How does a small protein hold on to a mostly helical surface where greasy side chains sit among polar and charged ones? That is the problem posed by this site on 5-formyltetrahydrofolate cyclo-ligase from a Gammaproteobacteria bacterium.

Target: MIQISKHSLREQMQLKRRNLSMIDVSVLSKLIDKQLKADPLFNECENLGTYMAFDNEPSLSIPKNKRILLPKIHNEKLTFHLNENKFKKNKFGIEEPVNDDIFPINDIHLILIPLIAFNIDLYRIGYGGGYYDKTLEHISKISAGPKLWGIGYDFQMVDINFQDKFDIRLDKVITEKNIYV

Starting 93-residue minibinder: MEKAKELAEELGKNPTEENIVKTAIFVIEMLFSNENIDKMKEVAAKLSEAEKKLRSRNNKGGDPSATSLAEEGKKEMIKILEEALEELKKENQ

Co-folded model of the target and the binder:
């Protein structure tokens, strides 16, 4: 049995994702949108945390009737801010909202979380900074907190137990082909 | 409709890679908006296959056979898009 590190998986899946064309991303993103819009919990959700697509991440089209909250890096964590369609790039080149008012994370009903890889047990591999894990570690332990859904491409699913005790578990992962629960 | 006509004219006059990609994204969006998901997937698959041929030049560093394959890929994408735009035109009538 070959042990594969998170680092190796991250590199492999980033290469695969970076190989996607703009056409590929457009099609796969539309299919993911369709999966989301068919889900009753998503449709009922009023306060939605999502992300600004970067580096061929799925580019989602969120319905206008939702209050959209976008992440901003603050120290080692993320804070969420109301989307006012005004953005500034951070030191990593990722667009962040210019709004400095922190929205209470416990008032967010659903957070859509990007990923590099995930497994059938609903653990994800991110970019390695641990921002979502650190931000959500205490919230994932409360039943009344936001639901945590991974958003990715189906090729990012791996049949490997890479998780450790500090990794958060997602409630669901949605891809263009499947919904993993 | 006016955007579809504009893109078709630009594709015919100046089929740059940029114009091909812009037209492809527009076609995908129109098929999705018309709830023609099966056709969207079919067109996307054809475009993806042709795009692999186009990208072969970028990965092979000037191999003559890769250059010929890239030109084939470009022509295939243009043909796919012209057919899709014509079909979308019929559906709007």
């Amino acid at each position: 049995m070959i042990q594969i590190s998170k680092h190796s998986l991250r590199e492999q899946m980033q290469l695969k994702r970076r190989n996607l064309s703009m056409i590929d991303v457009s099609v796969l993103s539309k299919l993911i949108d369709k999966q989301l819009k068919a889900d009753p919990l998503f449709n009922e959700c009023e306060n939605l945390g999502t992300y600004m697509a970067f580096d061929n991440e799925p580019s989602l089209s969120i319905p206008k009737n939702k209050r959209i909250l976008l992440p901003k890096i603050h120290n080692e964590k993320l804070t969420f801010h109301l989307n006012e369609n005004k953005f500034k790039k951070n030191k990593f080149g990722i667009e962040e909202p210019v709004n400095d008012d922190i929205f209470p994370i416990n008032d967010i009903h659903l957070i859509l979380i990007p990923l590099i890889a995930f497994n059938i047990d609903l653990y994800r591999i991110g970019y390695g900074g641990g921002y979502y894990d650190k931000t959500l570690e205490h919230i994932s332990k409360i039943s009344a907190g936001p639901k945590l859904w991974g958003i990715g491409y189906d090729f990012q699913m791996v049949d490997i137990n890479f998780q450790d005790k500090f990794d958060i578990r997602l409630d669901k992962v949605i891809t263009e082909k499947n919904i993993y629960v | 409709m006016e955007k579809a006509k504009e893109l078709a004219e630009e594709l015919g006059k100046n089929p740059t890679e940029e114009n091909i990609v812009k037209t492809a994204i527009f076609v995908i969006e129109m098929l999705f908006s018309n709830e023609n998901i099966d056709k969207m997937k079919e067109v996307a698959a054809k475009l993806s296959e042709a795009e692999k041929k186009l990208r072969s030049r970028n990965n092979k560093g000037g191999d003559p056979s890769a250059t010929s394959l890239a030109e084939e890929g470009k022509k295939e994408m243009i043909k796919i898009l012209e057919e899709a735009l014509e079909e979308l035109k019929k559906e709007n009538q």

Every structure and outcome here is a prediction model's judgment, not a laboratory measurement. Each variant is built on and compared with the template, the best design so far. Swaps are always in the binder, and the residues they touch belong to the target.

## Variant 1

Problem: In the binder's second helix, Ile28 rests on target Val27, and Phe32 on Lys30 and Lys34. How does Ile28Tyr + Phe32Asp fare?

Solution: It comes out far behind in the prediction, with no reliable placement. Tyrosine may crowd Val27, and aspartate cannot cover the lysines' hydrocarbon stems.

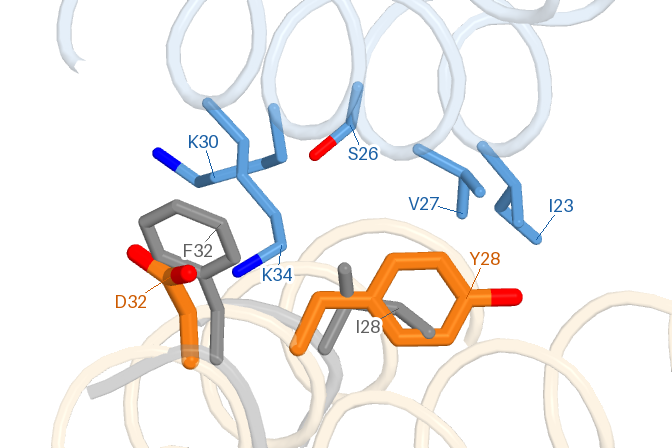
Ile28Tyr + Phe32Asp overlaid on the earlier pose near target Val27, Lys30 and Lys34, with old side chains gray, new ones orange and target residues blue. The close-ups each come from a single predicted structure, whose polar contacts are dashed; the text follows the consensus of the predictions, so the two can differ.

## Variant 2

Problem: Glu29 lies against target Lys30, third-helix Lys41 meets Leu31, and Ser48 grazes Asp24. What follows Glu29Tyr + Lys41Arg + Ser48Glu?

Solution: The variant falls far behind, its binding mode uncertain. Removing an acid beside Lys30 and adding one beside Asp24 could both hurt.

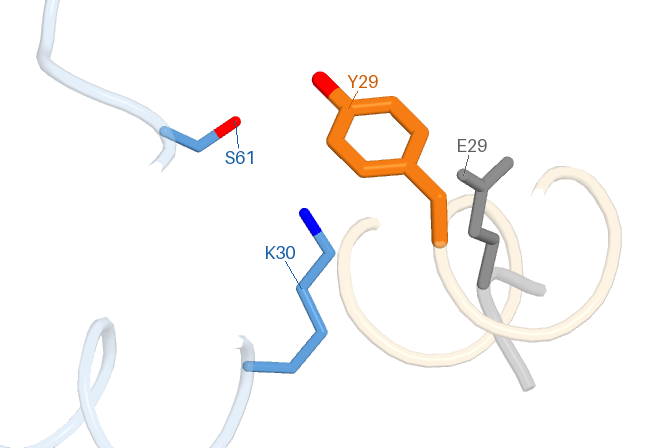
Glu29Tyr near target Lys30 and Ser61.

## Variant 3

Problem: Val21 touches target Met22, Ile28 touches Val27, Met77 brushes Ile23, and Pro64 has no steady partner. What about Val21Gln + Ile28Leu + Pro64Asp + Met77Leu?

Solution: The prediction puts it behind. Gln21 and Leu28 keep the same partners, while Asp64 and Leu77 have none. Polar glutamine may suit methionine poorly.

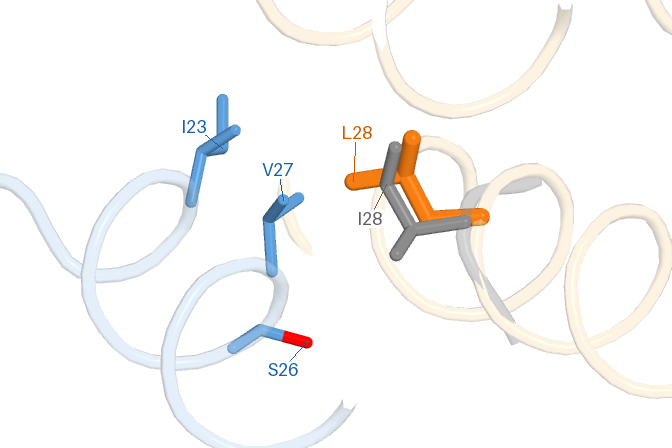
Ile28Leu near target Ile23, Ser26 and Val27.

## Variant 4

Problem: Phe32 covers target Lys30 and Lys34, Ile37 skims Leu31 and Lys34, Lys41 meets Leu31, and Glu51 hydrogen-bonds to Ser21. Where does Phe32Leu + Ile37Leu + Lys41Pro + Glu51Arg land?

Solution: It lands far behind, without a trustworthy pose. Proline, which disrupts helices, is one suspect among several.

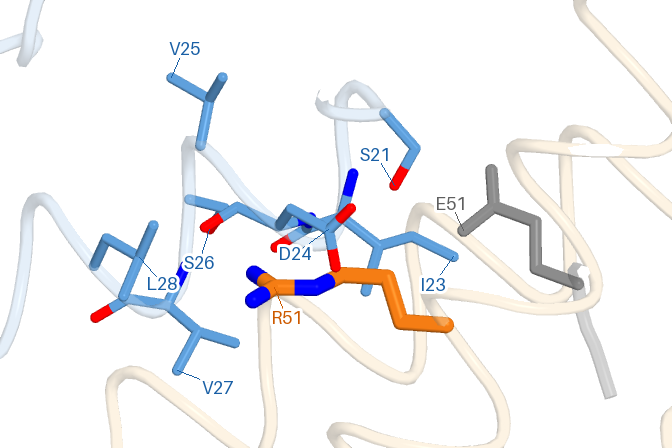
Glu51Arg overlaid on the earlier pose near target Ser21, Ile23 and Asp24.

## Variant 5

Problem: Glu51 hydrogen-bonds to target Ser21 and Arg55 to the Asn19 backbone, while Met77 brushes Ile23. What does Glu51His + Arg55Gln + Met77Leu do?

Solution: It comes out about level, so the template stays. His51 leans on Ile23, and the other two lack steady contacts. The hydrogen bonds may be dispensable here, or the new packing may compensate.

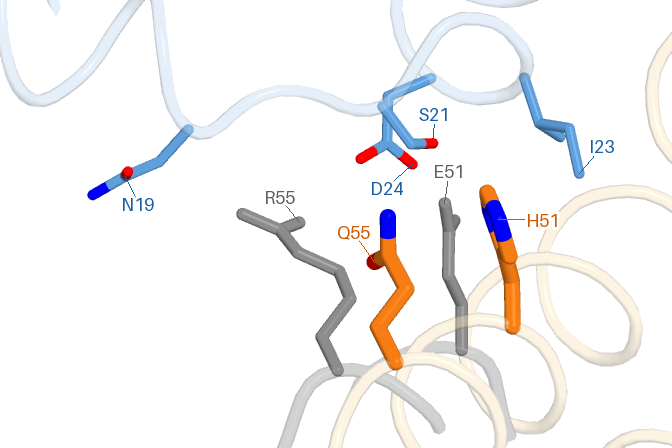
Glu51His + Arg55Gln near target Asn19, Ser21 and Ile23.

## Variant 6

Problem: Glu29 rests on target Lys30, while Glu51 and Arg55 bond to Ser21 and Asn19. How does Glu29Asn + Glu51Asp + Arg55Glu compare?

Solution: This one trails. Asn29 hydrogen-bonds to Lys30, which Ile28 now also reaches, but positions 51 and 55 lose their partners. Aspartate is probably too short to reach Ser21.

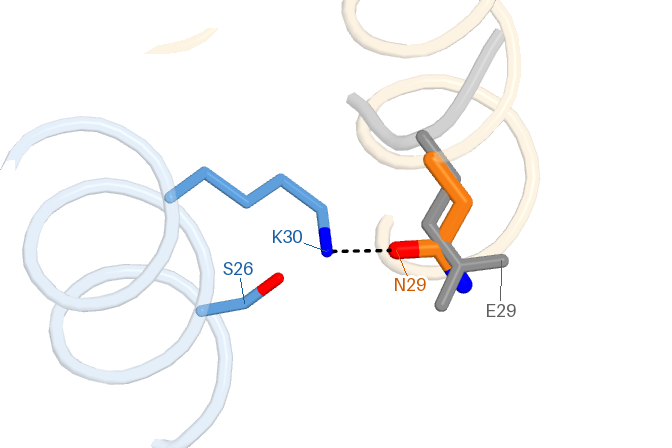
Glu29Asn near target Ser26 and Lys30.

## Variant 7

Problem: Ile28 touches target Val27, Ile37 skims Leu31 and Lys34, and Glu51 bonds to Ser21. What comes of Ile28Val + Ile37His + Glu51Arg?

Solution: It finishes behind in the prediction. Val28 meets Ser26 and Val27, His37 meets Lys34, and Arg51 rests on Ser21 without the hydrogen bond. Reversing the charge at 51 may outweigh the added packing.

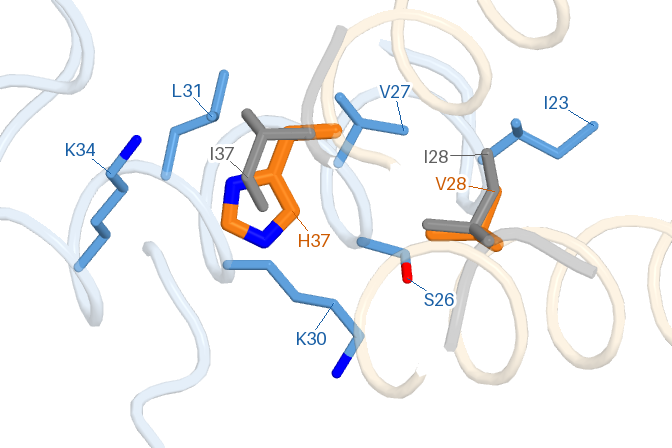
Ile28Val + Ile37His near target Ser26, Val27 and Lys34.

## Variant 8

Problem: Ile25 only grazes target Met22 and Ser26, and Arg55 bonds to the Asn19 backbone. How does Ile25Leu + Arg55Lys fare?

Solution: It comes out ahead and becomes the template. Leu25 settles onto Met22, Ile28 gains Lys30, and Lys55 has no steady partner. Leucine's branch, farther from the backbone, plausibly fits methionine better.

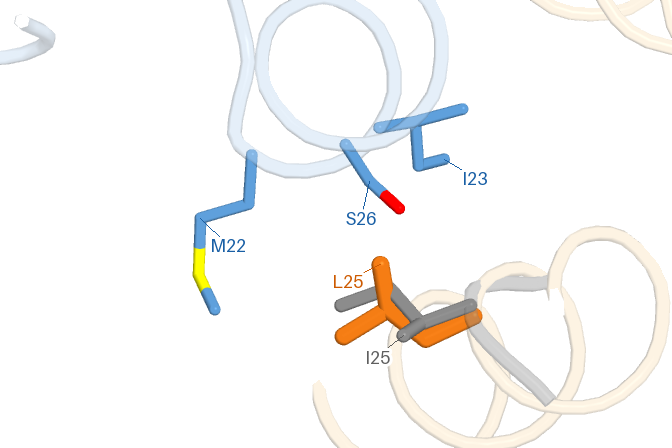
Ile25Leu near target Met22, Ile23 and Ser26.

## Variant 9

Problem: Binder Leu31 has no steady partner, Phe32 covers target Lys30, Ala44 touches Val27, and Glu51 bonds to Ser21. What about Leu31Glu + Phe32Ile + Ala44Tyr + Glu51Ile?

Solution: It drops far behind, and the model cannot place it confidently. Tyrosine may not fit alanine's space, though any of the swaps could contribute.

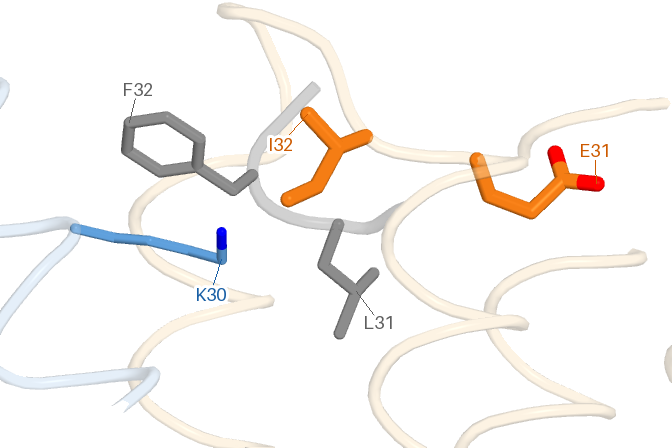
Phe32Ile + Leu31Glu overlaid on the earlier pose near target Lys30.

## Variant 10

Problem: Ala44 sits against target Val27, while Glu82 and Asn92 make no steady contact. What follows Ala44Gly + Glu82Gln + Asn92Ser?

Solution: The prediction puts it ahead, making it the template. Gly44 just brushes Ile23 and Val27, Met40 gains Lys30, and the other two remain unpartnered. Losing a methyl may let the helices nestle closer.

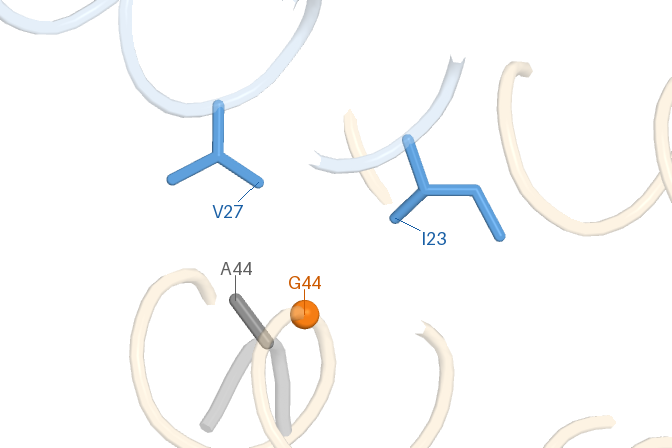
Ala44Gly near target Ile23 and Val27.

## Variant 11

Problem: Val21 touches target Met22, Ala24 touches Ile23, Ile28 spans Ser26, Val27 and Lys30, and Ser48 hydrogen-bonds to Asp24. Where does Val21Thr + Ala24Ser + Ile28Ala + Ser48Gly land?

Solution: It ends far behind. Thr21 and Ser24 keep their partners, but Ala28 and Gly48 make only glancing contact, and Leu25 leaves Met22. A thinner, more polar face probably covers the target poorly.

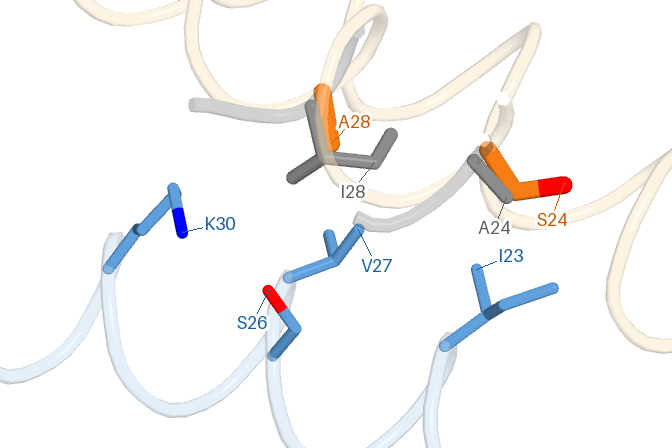
Ile28Ala + Ala24Ser near target Ile23, Val27 and Lys30.

## Variant 12

Problem: Ile28 spans target Ser26, Val27 and Lys30, Phe32 covers Lys30, Leu47 meets Ile23, and Glu51 bonds to Ser21. How does Ile28Glu + Phe32Met + Leu47Val + Glu51Gln compare?

Solution: Far behind is the verdict, with no dependable pose. Burying a charge against Val27 is a likely cost.

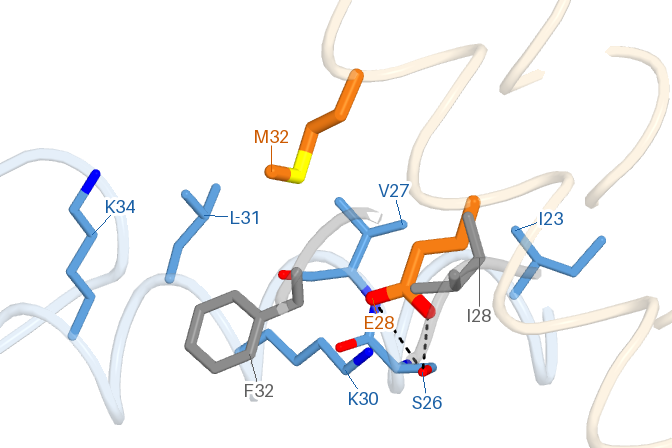
Ile28Glu + Phe32Met near target Val27, Lys30 and Lys34.

## Variant 13

Problem: Leu25 rests on target Met22, and Leu47 on Ile23. What does Leu25Met + Leu47His do?

Solution: It comes out behind. Met25 shifts to Ile23 and Ser26, His47 stays on Ile23, and Glu29 loses Lys30. Uncovering Met22 or putting a polar ring against isoleucine could explain it.

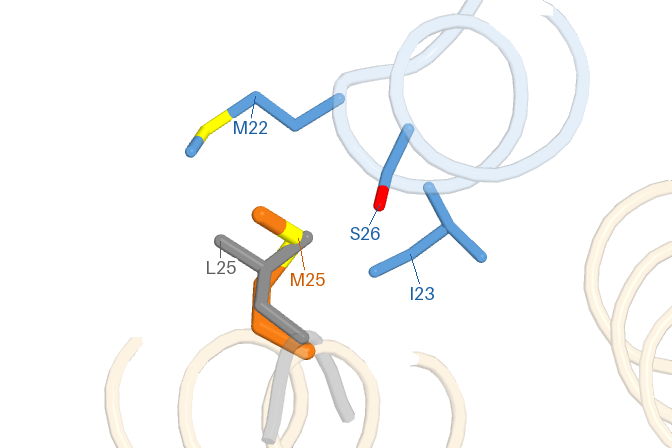
Leu25Met near target Met22, Ile23 and Ser26.

## Variant 14

Problem: Val21 touches target Met22, Ile28 spans Ser26, Val27 and Lys30, and Ala4 and Asn59 lack steady partners. What comes of Ala4Ile + Val21Ile + Ile28Val + Asn59Glu?

Solution: It moves ahead in the prediction and becomes the template. The swapped positions keep their contacts, while Glu51 adds packing on Ser21 and hydrogen bonds to the Met22 and Ile23 backbone. The binder may seat better, but Val28 also appeared in variant 7, which trailed, and cannot claim sole credit.

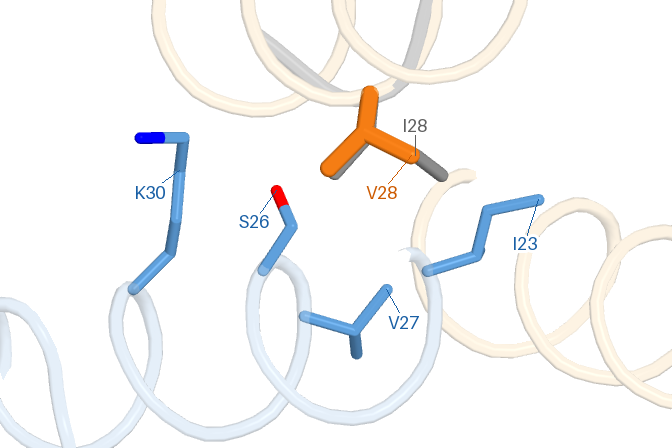
Ile28Val near target Ser26, Val27 and Lys30.

## Variant 15

Problem: Phe32 covers target Lys30 and Lys34, and Gly44 brushes Ile23 and Val27. How does Phe32Leu + Gly44Ala fare?

Solution: It slips far behind. Leu32 reaches only Lys30, Ala44 adds no contact, Leu25 loses Met22, and Met40 loses Val27 and Lys30. The missing ring, the restored methyl or both may unseat the binder.

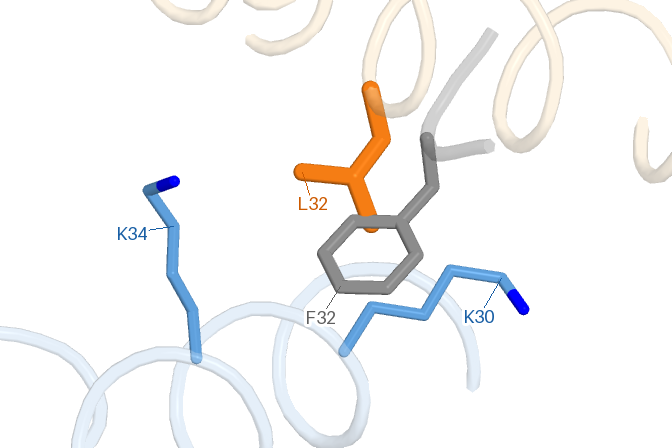
Phe32Leu near target Lys30 and Lys34.

## Variant 16

Problem: Ala24 touches target Ile23, Leu25 covers Met22 and Ile23, and Val28 spans Ser26, Val27 and Lys30. What about Ala24Ser + Leu25Ile + Val28Glu?

Solution: The prediction leaves it far behind. Ser24 keeps Ile23, Ile25 merely grazes Ser26, and Glu28 hydrogen-bonds to Ser26 while lying on Val27. Glu29 loses its Lys30 salt bridge, and Met40 loses Val27. The new bond apparently cannot repay these losses.

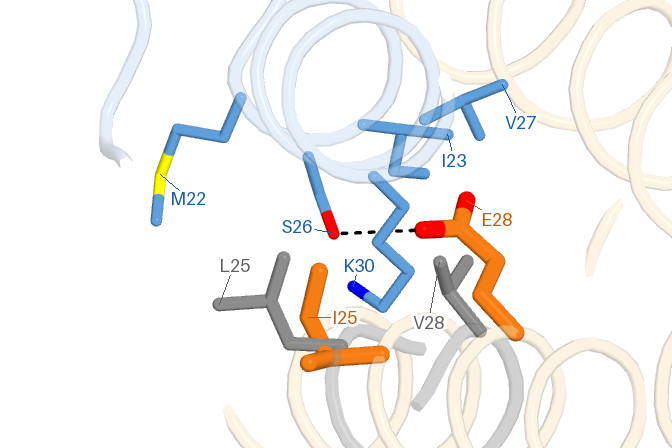
Val28Glu + Leu25Ile near target Met22, Ser26 and Val27.

## What this target wants

Variant 14 is the best overall, far ahead of the start and with a confidently predicted interface.

Final design: MEKIKELAEELGKNPTEENIIKTALFVVEMLFSNENIDKMKEVGAKLSEAEKKLKSRNEKGGDPSATSLAEEGKKEMIKILQEALEELKKESQ

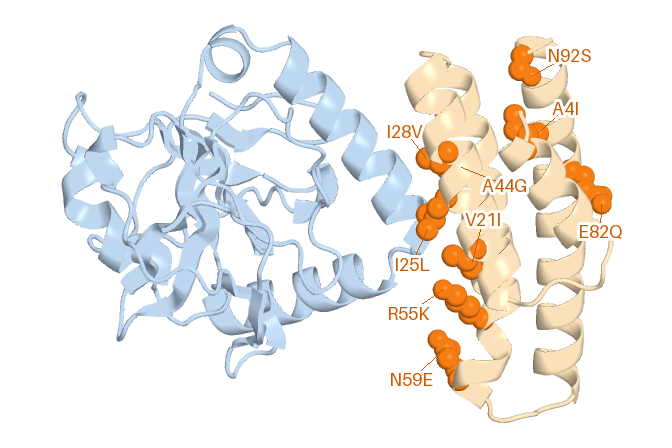
The final complex, with the target pale blue, the binder pale orange and side chains that differ from the start as orange spheres.

The predictions favor a nonpolar binder face: Ile21 and Leu25 on target Met22, Ala24 and Leu47 on Ile23, and a branched side chain such as Val28 on Val27. Binder Phe32 covers target Lys30 and Lys34, Met40 spans Val27, Lys30 and Leu31, and position 44 does best as glycine. Polar partners complete the interface, with binder Glu29 pairing with target Lys30, Ser48 and Lys52 with Asp24, and Glu51 with Ser21 and the adjoining backbone.

The predictions disfavor charge, an aromatic ring or alanine at binder position 28, polar residues at 21 and 24, bulk at 44, and any tested replacement of Phe32. Since the swaps came in groups, these preferences are inferences rather than isolated effects.